Designing a minibinder against a RimJ/RimL family N-acetyltransferase

The surface this binder covers is a stretch of beta sheet flanked by helical residues and a loop rich in phenylalanine. It belongs to a RimJ/RimL family protein N-acetyltransferase from Novosphingobium, and the binder is a helical protein of 63 residues. Every structure and outcome here reflects a computed picture of the interface, with nothing measured in a laboratory.

Target sequence: MAACVAVAAEEELTVDAIHTDRLTLRAFREDDAQDLLGYLHQPGASCFLSMKLDDLPAARAAAIKRSSEPDTYALEHHPSGRVIGEVFGHLEPPDTFSIAWMIHPDFAGQGLAHEAAKAIVDHLFQQRDVRRVYAYVETDNLPSQRLCARLGMRQEGLFKEFISFENDAAGKPIYVDTMQFALLKKEWAAA

Starting binder: MFDLSGMSYSEIINYLREIIRNYDLTPEEKEEIKEIINALIAKGDANIIEIYVFMALLRELDQ

Predicted complex (target, then binder):
């Protein structure tokens, strides 16, 4: 996937594609809208409810928005030819990066989220001068906690009643506990 | 009072973080920033990382 080099050089809105065994991590494009809808129409975890997409017009707008985000990667899955999820983040200057990932439920349990997250973490430490990567994970999200452990991340925090993704029947926010996992470049390099 | 026009959420987050951490804010300024953050969350087009960071900034403002 060499087509992105000139674009990345001009705008810093896209990065060169990152290739793994089963995935190409790349910038989103408008044509990804149908696949985006496939994994965000009914998000598999409550933390992604704010990203729910109701229909194709909404998915098209979301794909366009993602295409201009320099830290958002579509997960193009080689065997199926589909975009099956994303890895995205936020650079906190000068050198800390917050990261998140999601995978279409039909593709869960195949090691793909780990494959994608590892590729991005390796890229951030090797190519982007990042010193620290961290992720927020709810206490009831055991798959993501296990993925953090597989990446070598350490729990650094537990924030009680940190955020609400849903309301109860009376419209009152339901607050959840959130953990923070982190990995330093020097820890990554020593493993 | 804060001009955020034309900024991405990533840019807004970094701008607000700089203000919150580097300036001695009045109570009125803190409330204005809280209102901005809550409005951005309510708009509904922030991704989950942006929402987590907004929540973290709200906690910093309460200190």
């Amino acid at each position: 996937m060499a087509a992105c080099v000139a674009v990345a050089a001009e705008e810093e809105l896209t990065v060169d594609a990152i290739h793994t065994d089963r995935l190409t991590l790349r910038a989103f494009r408008e044509d990804d809208a149908q696949d985006l809808l496939g994994y965000l129409h009914q998000p598999g975890a409550s933390c992604f409810l704010s990203m729910k997409l109701d229909d194709l017009p909404a998915a098209r707008a979301a794909a366009i928005k993602r295409s201009s985000e320099p830290d958002t990667y579509a997960l193009e899955h080689h065997p199926s030819g589909r975009v099956i999820g994303e890895v995205f983040g936020h650079l906190e200057p000068p050198d800390t990066f917050s990261i998140a990932w999601m995978i279409h439920p039909d593709f869960a349990g195949q090691g793909l989220a780990h494959e994608a997250a590892k590729a991005i973490v390796d890229h951030l430490f090797q190519q982007r001068d990042v010193r620290r990567v961290y992720a927020y994970v709810e206490t009831d999200n055991l798959p993501s906690q296990r993925l953090c452990a597989r990446l070598g991340m350490r729990q650094e925090g537990l924030f009680k009643e940190f955020i609400s993704f849903e309301n109860d029947a009376a419209g009152k926010p339901i607050y959840v506990d959130t953990m923070q996992f982190a990995l330093l470049k020097k820890e990554w390099a020593a493993a | 009072m804060f001009d955020l026009s034309g900024m991405s959420y990533s840019e807004i987050i970094n701008y607000l973080r700089e203000i919150i951490r580097n300036y001695d804010l009045t109570p009125e300024e803190k409330e204005e920033i809280k209102e901005i953050i809550n409005a951005l969350i309510a708009k509904g087009d922030a991704n989950i990382i942006e929402i987590y960071v907004f929540m973290a900034l709200l906690r910093e403002l309460d200190q």

From the binder's first helix, S10, I13, N14 and R17 meet target residues H90 to P93. From its third helix, I48 and I49 lie around target F88, while binder Y52 reaches target Y136, E138 and the loop bearing F162, I163 and F165. Each round changes the reference, meaning the best binder so far.

Round 1 makes I48M/I51F/R59W, which is expected to reduce affinity greatly. The methionine trades target F165 for A100, and the new rings reach I163, F165 and F159. Meanwhile, binder Y52 and M55 lose target F162, so the added bulk may disturb existing packing.

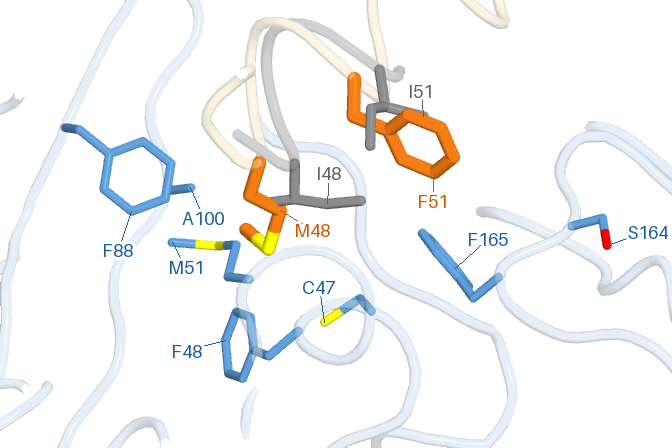
I48M/I51F near target F48, F88 and F165, with old side chains gray, new ones orange and target residues blue. Only one of the repeated predictions is pictured each time, with dashes for its possible hydrogen bonds; the discussion ignores those that don't recur across predictions.

In round 2, I48W alone is expected to reduce affinity. Tryptophan keeps the isoleucine's partners and adds target A100, but binder Y52 switches its hydrogen bond from target E138 to T178. A large ring here may displace the helix.

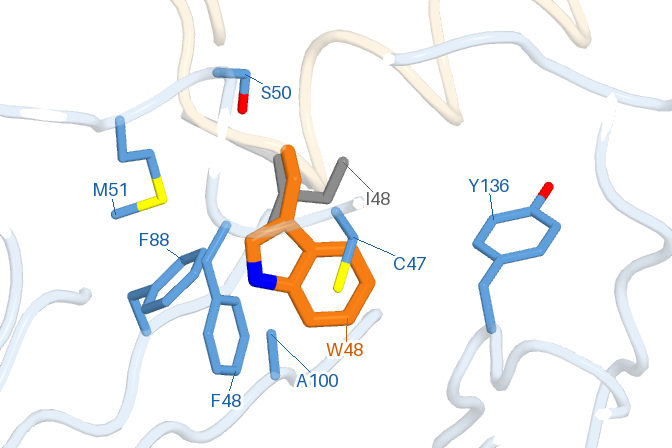
I48W among target C47, F48, M51 and F88.

Round 3 tries V53L, a change expected to enhance affinity. Valine only grazes the target, whereas the longer leucine rests against target H90, plausibly filling a gap. This design becomes the reference.

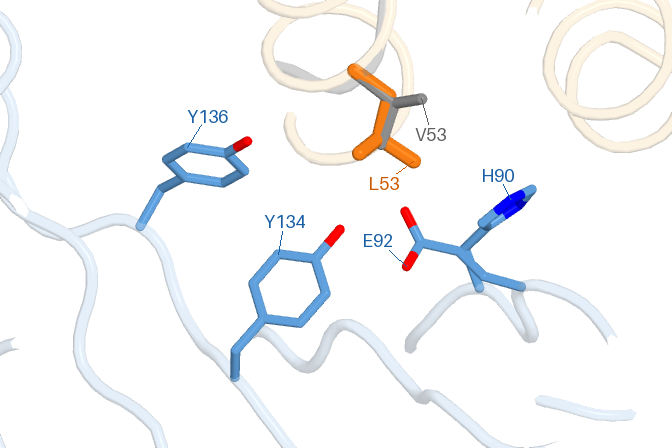
V53L beside target H90, E92 and Y134.

I51V/L53F/A56I, in round 4, is expected to reduce affinity. Phenylalanine extends to target E92 and S98 and isoleucine meets F162, but valine draws back from I163. Binder E50 also gains a salt bridge with target K65 while nearing the like-charged E69, so the cause is hard to single out.

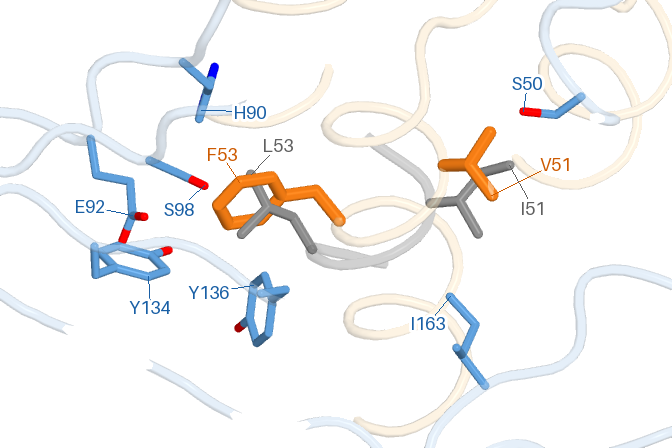
L53F/I51V with target H90, E92, S98 and I163.

With N47D/L53P/M55N, round 5 is expected to reduce affinity sharply. Aspartate gives up packing against target M51 and F88, and binder positions 10, 13, 14 and 53 all lose target H90. Proline lacks a backbone NH and may distort the third helix.

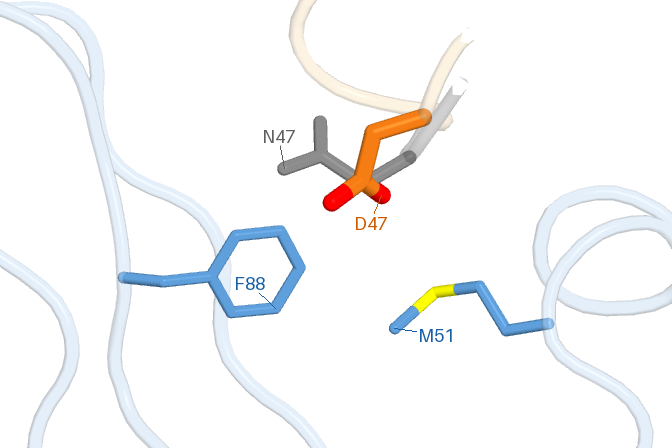
N47D next to target M51 and F88.

Round 6 combines N47D/I48V/L53V and is expected to reduce affinity. Binder V48 keeps the isoleucine's partners, and binder D47 forms a hydrogen bond to target H90. However, binder positions 13, 14 and 53 let go of that histidine. Undoing the helpful leucine probably contributes.

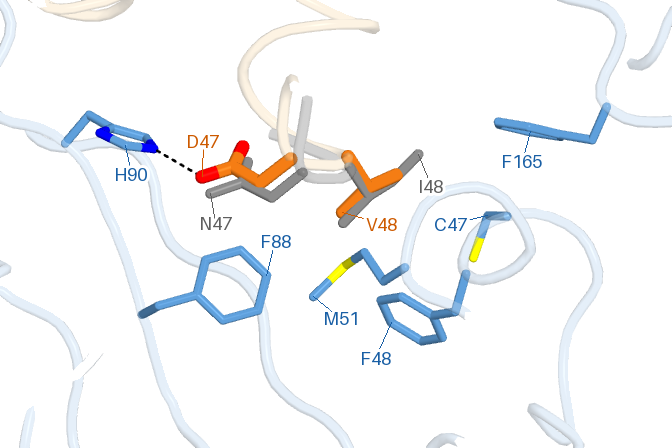
I48V/N47D with target M51, F88 and H90.

The single change of round 7, S10R, is expected to reduce affinity. Serine's hydrogen bond to target H90 gives way to arginine's bonds with target T72 and the backbone of P70 and G89. Binder I13 also loses target H90, suggesting that the compact serine better preserves the fit around this ring.

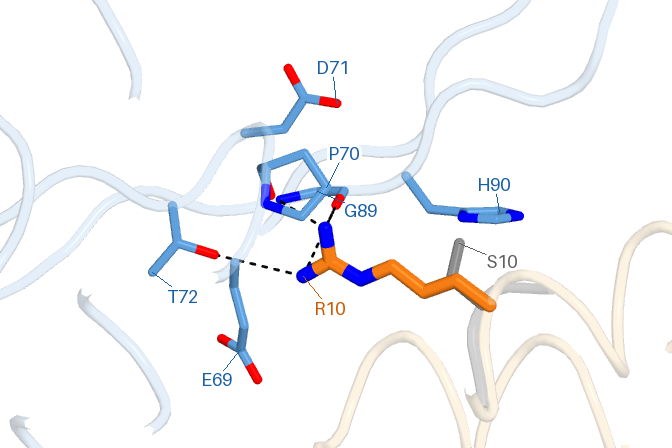
S10R near target P70, T72, G89 and H90.

Round 8 introduces N14D/I48V/M55A, and predicted affinity stays about level. Aspartate retains the hydrogen bond to target H90 but loses L91 and P93, while the smaller side chains at 48 and 55 keep their partners. The reference stays.

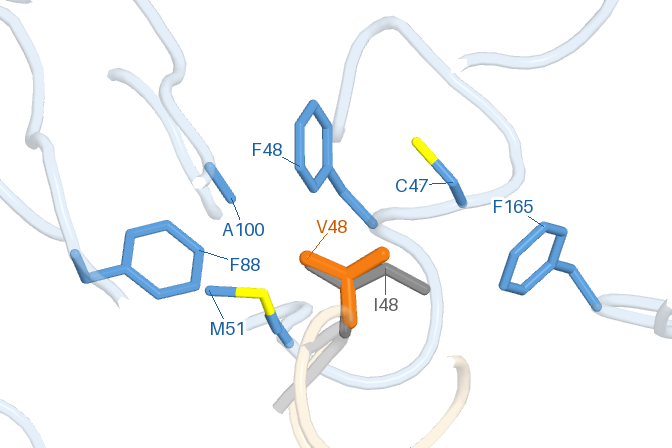
I48V among target C47, F48, F88 and F165.

A46L/Y52I/L53F follows in round 9 and is expected to reduce affinity greatly. Isoleucine at 52 loses target F165 and cannot supply tyrosine's hydrogen bond to E138, a likely cost. Binder L46 hardly engages, and the wider reach of binder F53 apparently fails to compensate.

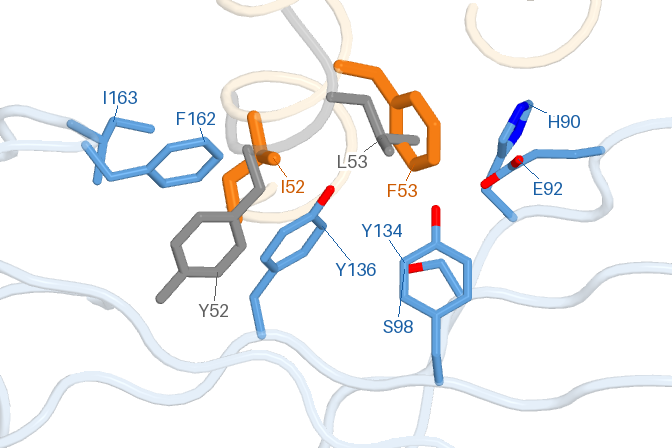
Y52I/L53F with target H90, Y136, F162 and I163.

Round 10, N14L/R17K/I48L, is expected to reduce affinity. Lysine preserves the salt bridge to target E92, but leucine at 14 cannot make asparagine's hydrogen bonds to target H90 and the L91 backbone. Leucine at 48 loses target M51, and either loss could matter.

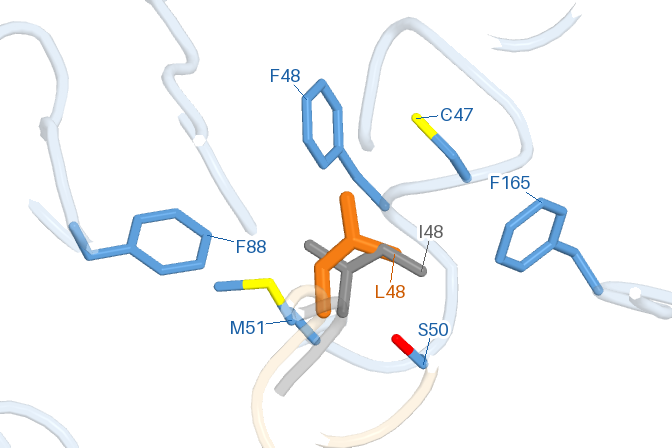
I48L beside target F48, M51 and F88.

Removing a side chain through I13G, in round 11, is expected to reduce affinity. Packing against target H90 disappears, as does the salt bridge from binder R17 to target E92. Glycine may also loosen the first helix.

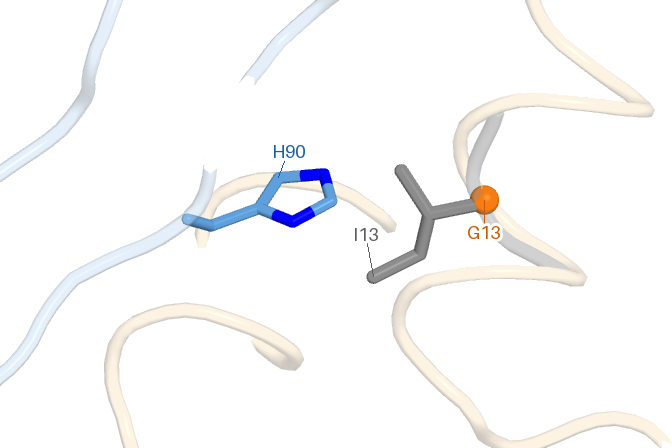
I13G opposite target H90.

For round 12, N47S/Y52F/R59A, a large reduction in affinity is expected. The variant cannot be placed reliably on the target, so its contacts offer no explanation. Phenylalanine lacks the hydroxyl that bonds to target E138, but that effect is not isolated.

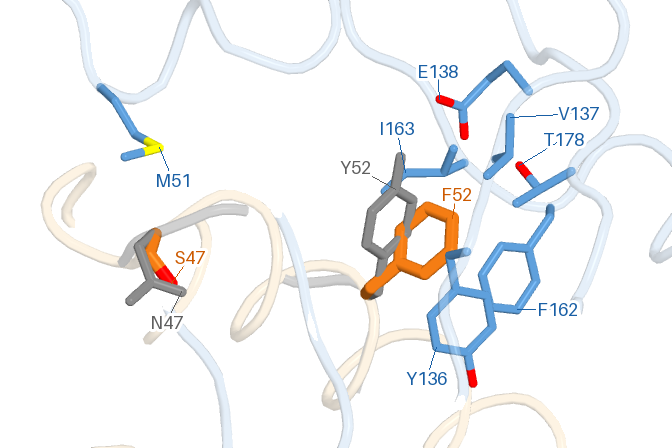
Y52F/N47S, laid onto the earlier design's pose, near target M51, Y136 and E138.

Round 13 makes I13V/Y52N/M55R, which is expected to reduce affinity severely. Again the binding geometry is uncertain. In the reference, positions 52 and 55 cover target F162 and I163, a greasy patch that probably suits polar replacements poorly.

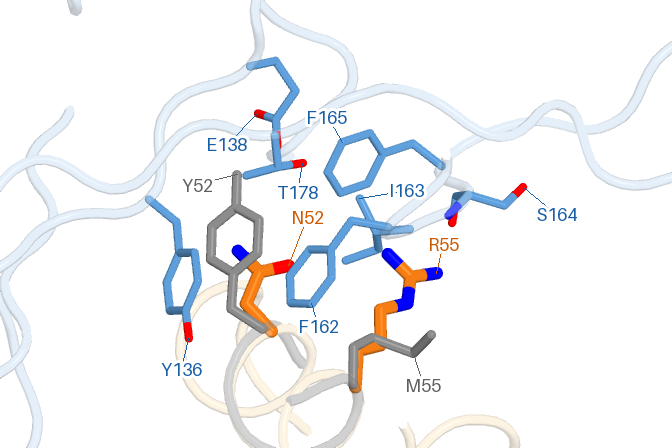
Y52N/M55R, laid onto the earlier design's pose, near target E138, F162 and I163.

I49V/M55L/A56Y, in round 14, is expected to leave affinity roughly unchanged. Valine keeps target F88 and G89 but loses S98 to A100, leucine keeps methionine's partners, and tyrosine reaches target F159. Gains and losses may cancel, and these changes are not carried forward.

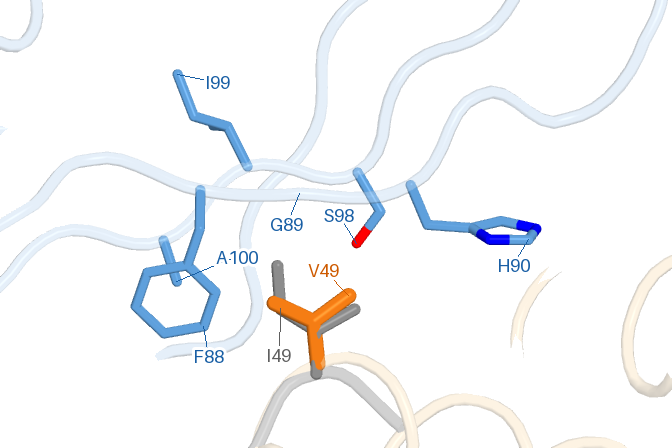
I49V over target F88, G89, S98 and A100.

In round 15, Y23Q/I48V/I49V is expected to enhance affinity, and it becomes the reference. Binder V48 retains the same partners, binder V49 holds target F88, G89 and A100 while releasing S98 and I99, and position 23 has no lasting target contact before or after. The valines may seat more comfortably, or glutamine may act through the binder's fold, but the contacts do not explain the gain.

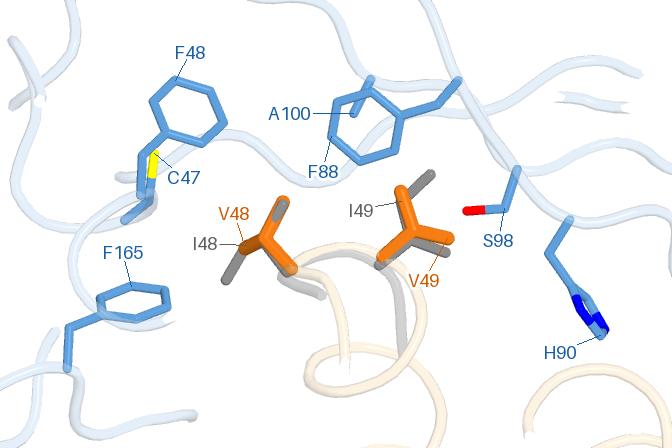
I48V/I49V with target F48, F88, A100 and F165.

Round 16 tests I13A/Y52R/R59K, expected to reduce affinity greatly. Arginine forms a salt bridge with target E138 but abandons F162, I163 and F165. Alanine and lysine also lose packing against target H90 and F159, respectively. Charge pairing seems unable to replace so much buried surface.

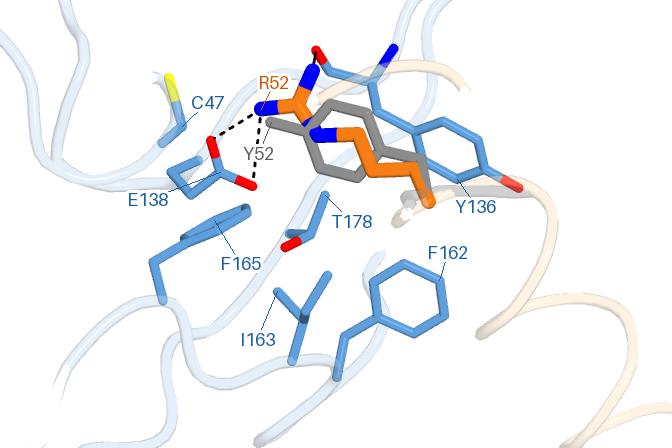
Y52R among target Y136, E138, F162 and F165.

On its own in round 17, V48G is expected to reduce affinity steeply. Valine fills the space among target C47, F48, M51, F88 and F165, which glycine scarcely reaches. An emptied hydrophobic pocket and a more flexible helix are both plausible costs.

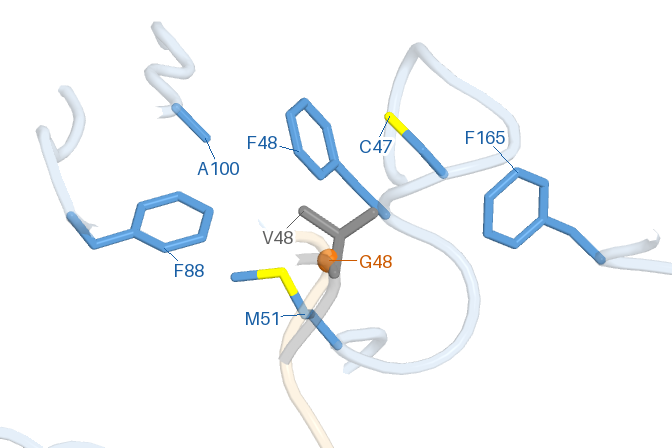
V48G facing target C47, F48, M51, F88 and F165.

Round 18 brings V49N/I51W/A56V, and a large reduction in affinity is expected. Asparagine forms a hydrogen bond to target S98 but puts a polar amide against F88 and A100. Tryptophan spreads from target I163 to S50 and F165, while valine at 56 remains peripheral. Burying the amide or crowding the loop could be responsible.

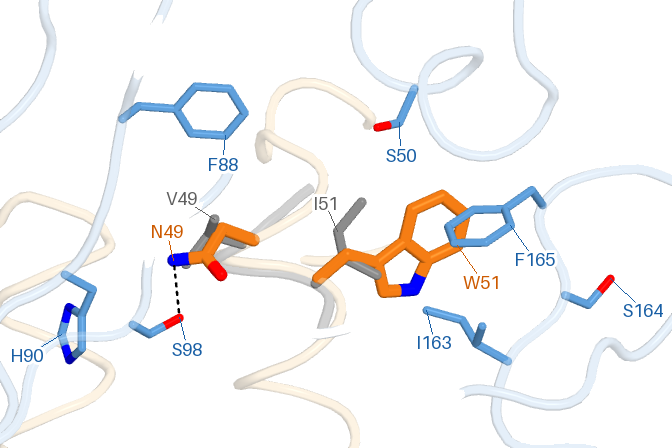
V49N/I51W with target F88, S98, I163 and F165.

The best design overall comes from round 15 and carries Y23Q/I48V/I49V/V53L. Its interface is confidently predicted, and the changes together are expected to enhance affinity greatly over the start.

Final binder: MFDLSGMSYSEIINYLREIIRNQDLTPEEKEEIKEIINALIAKGDANVVEIYLFMALLRELDQ

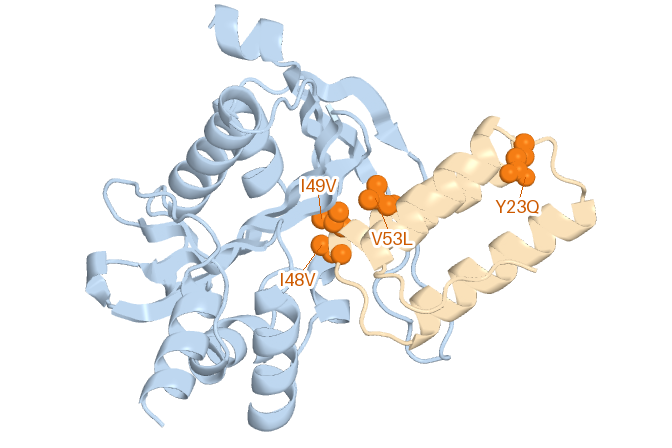
The final complex, with the target pale blue, the binder pale orange and the side chains of Y23Q/I48V/I49V/V53L as orange spheres.

Against this target, the predictions favor compact, beta-branched hydrophobic side chains at binder positions 48 and 49, around target F88. Valines appear in the best design, and both tryptophan and glycine are disfavored at 48. At binder position 52 they favor tyrosine, which covers the target's hydrophobic loop while bonding to E138. Every replacement comes with a large predicted loss, although always alongside other changes.

Around target H90, the predictions favor binder L53 and I13 for packing and the small polar S10 and N14 for hydrogen bonds, with binder R17 pairing with target E92 nearby. They argue against glycine or proline in the contacting helices, polar groups on the hydrophobic patches, and bulky side chains that win new contacts at the expense of existing ones.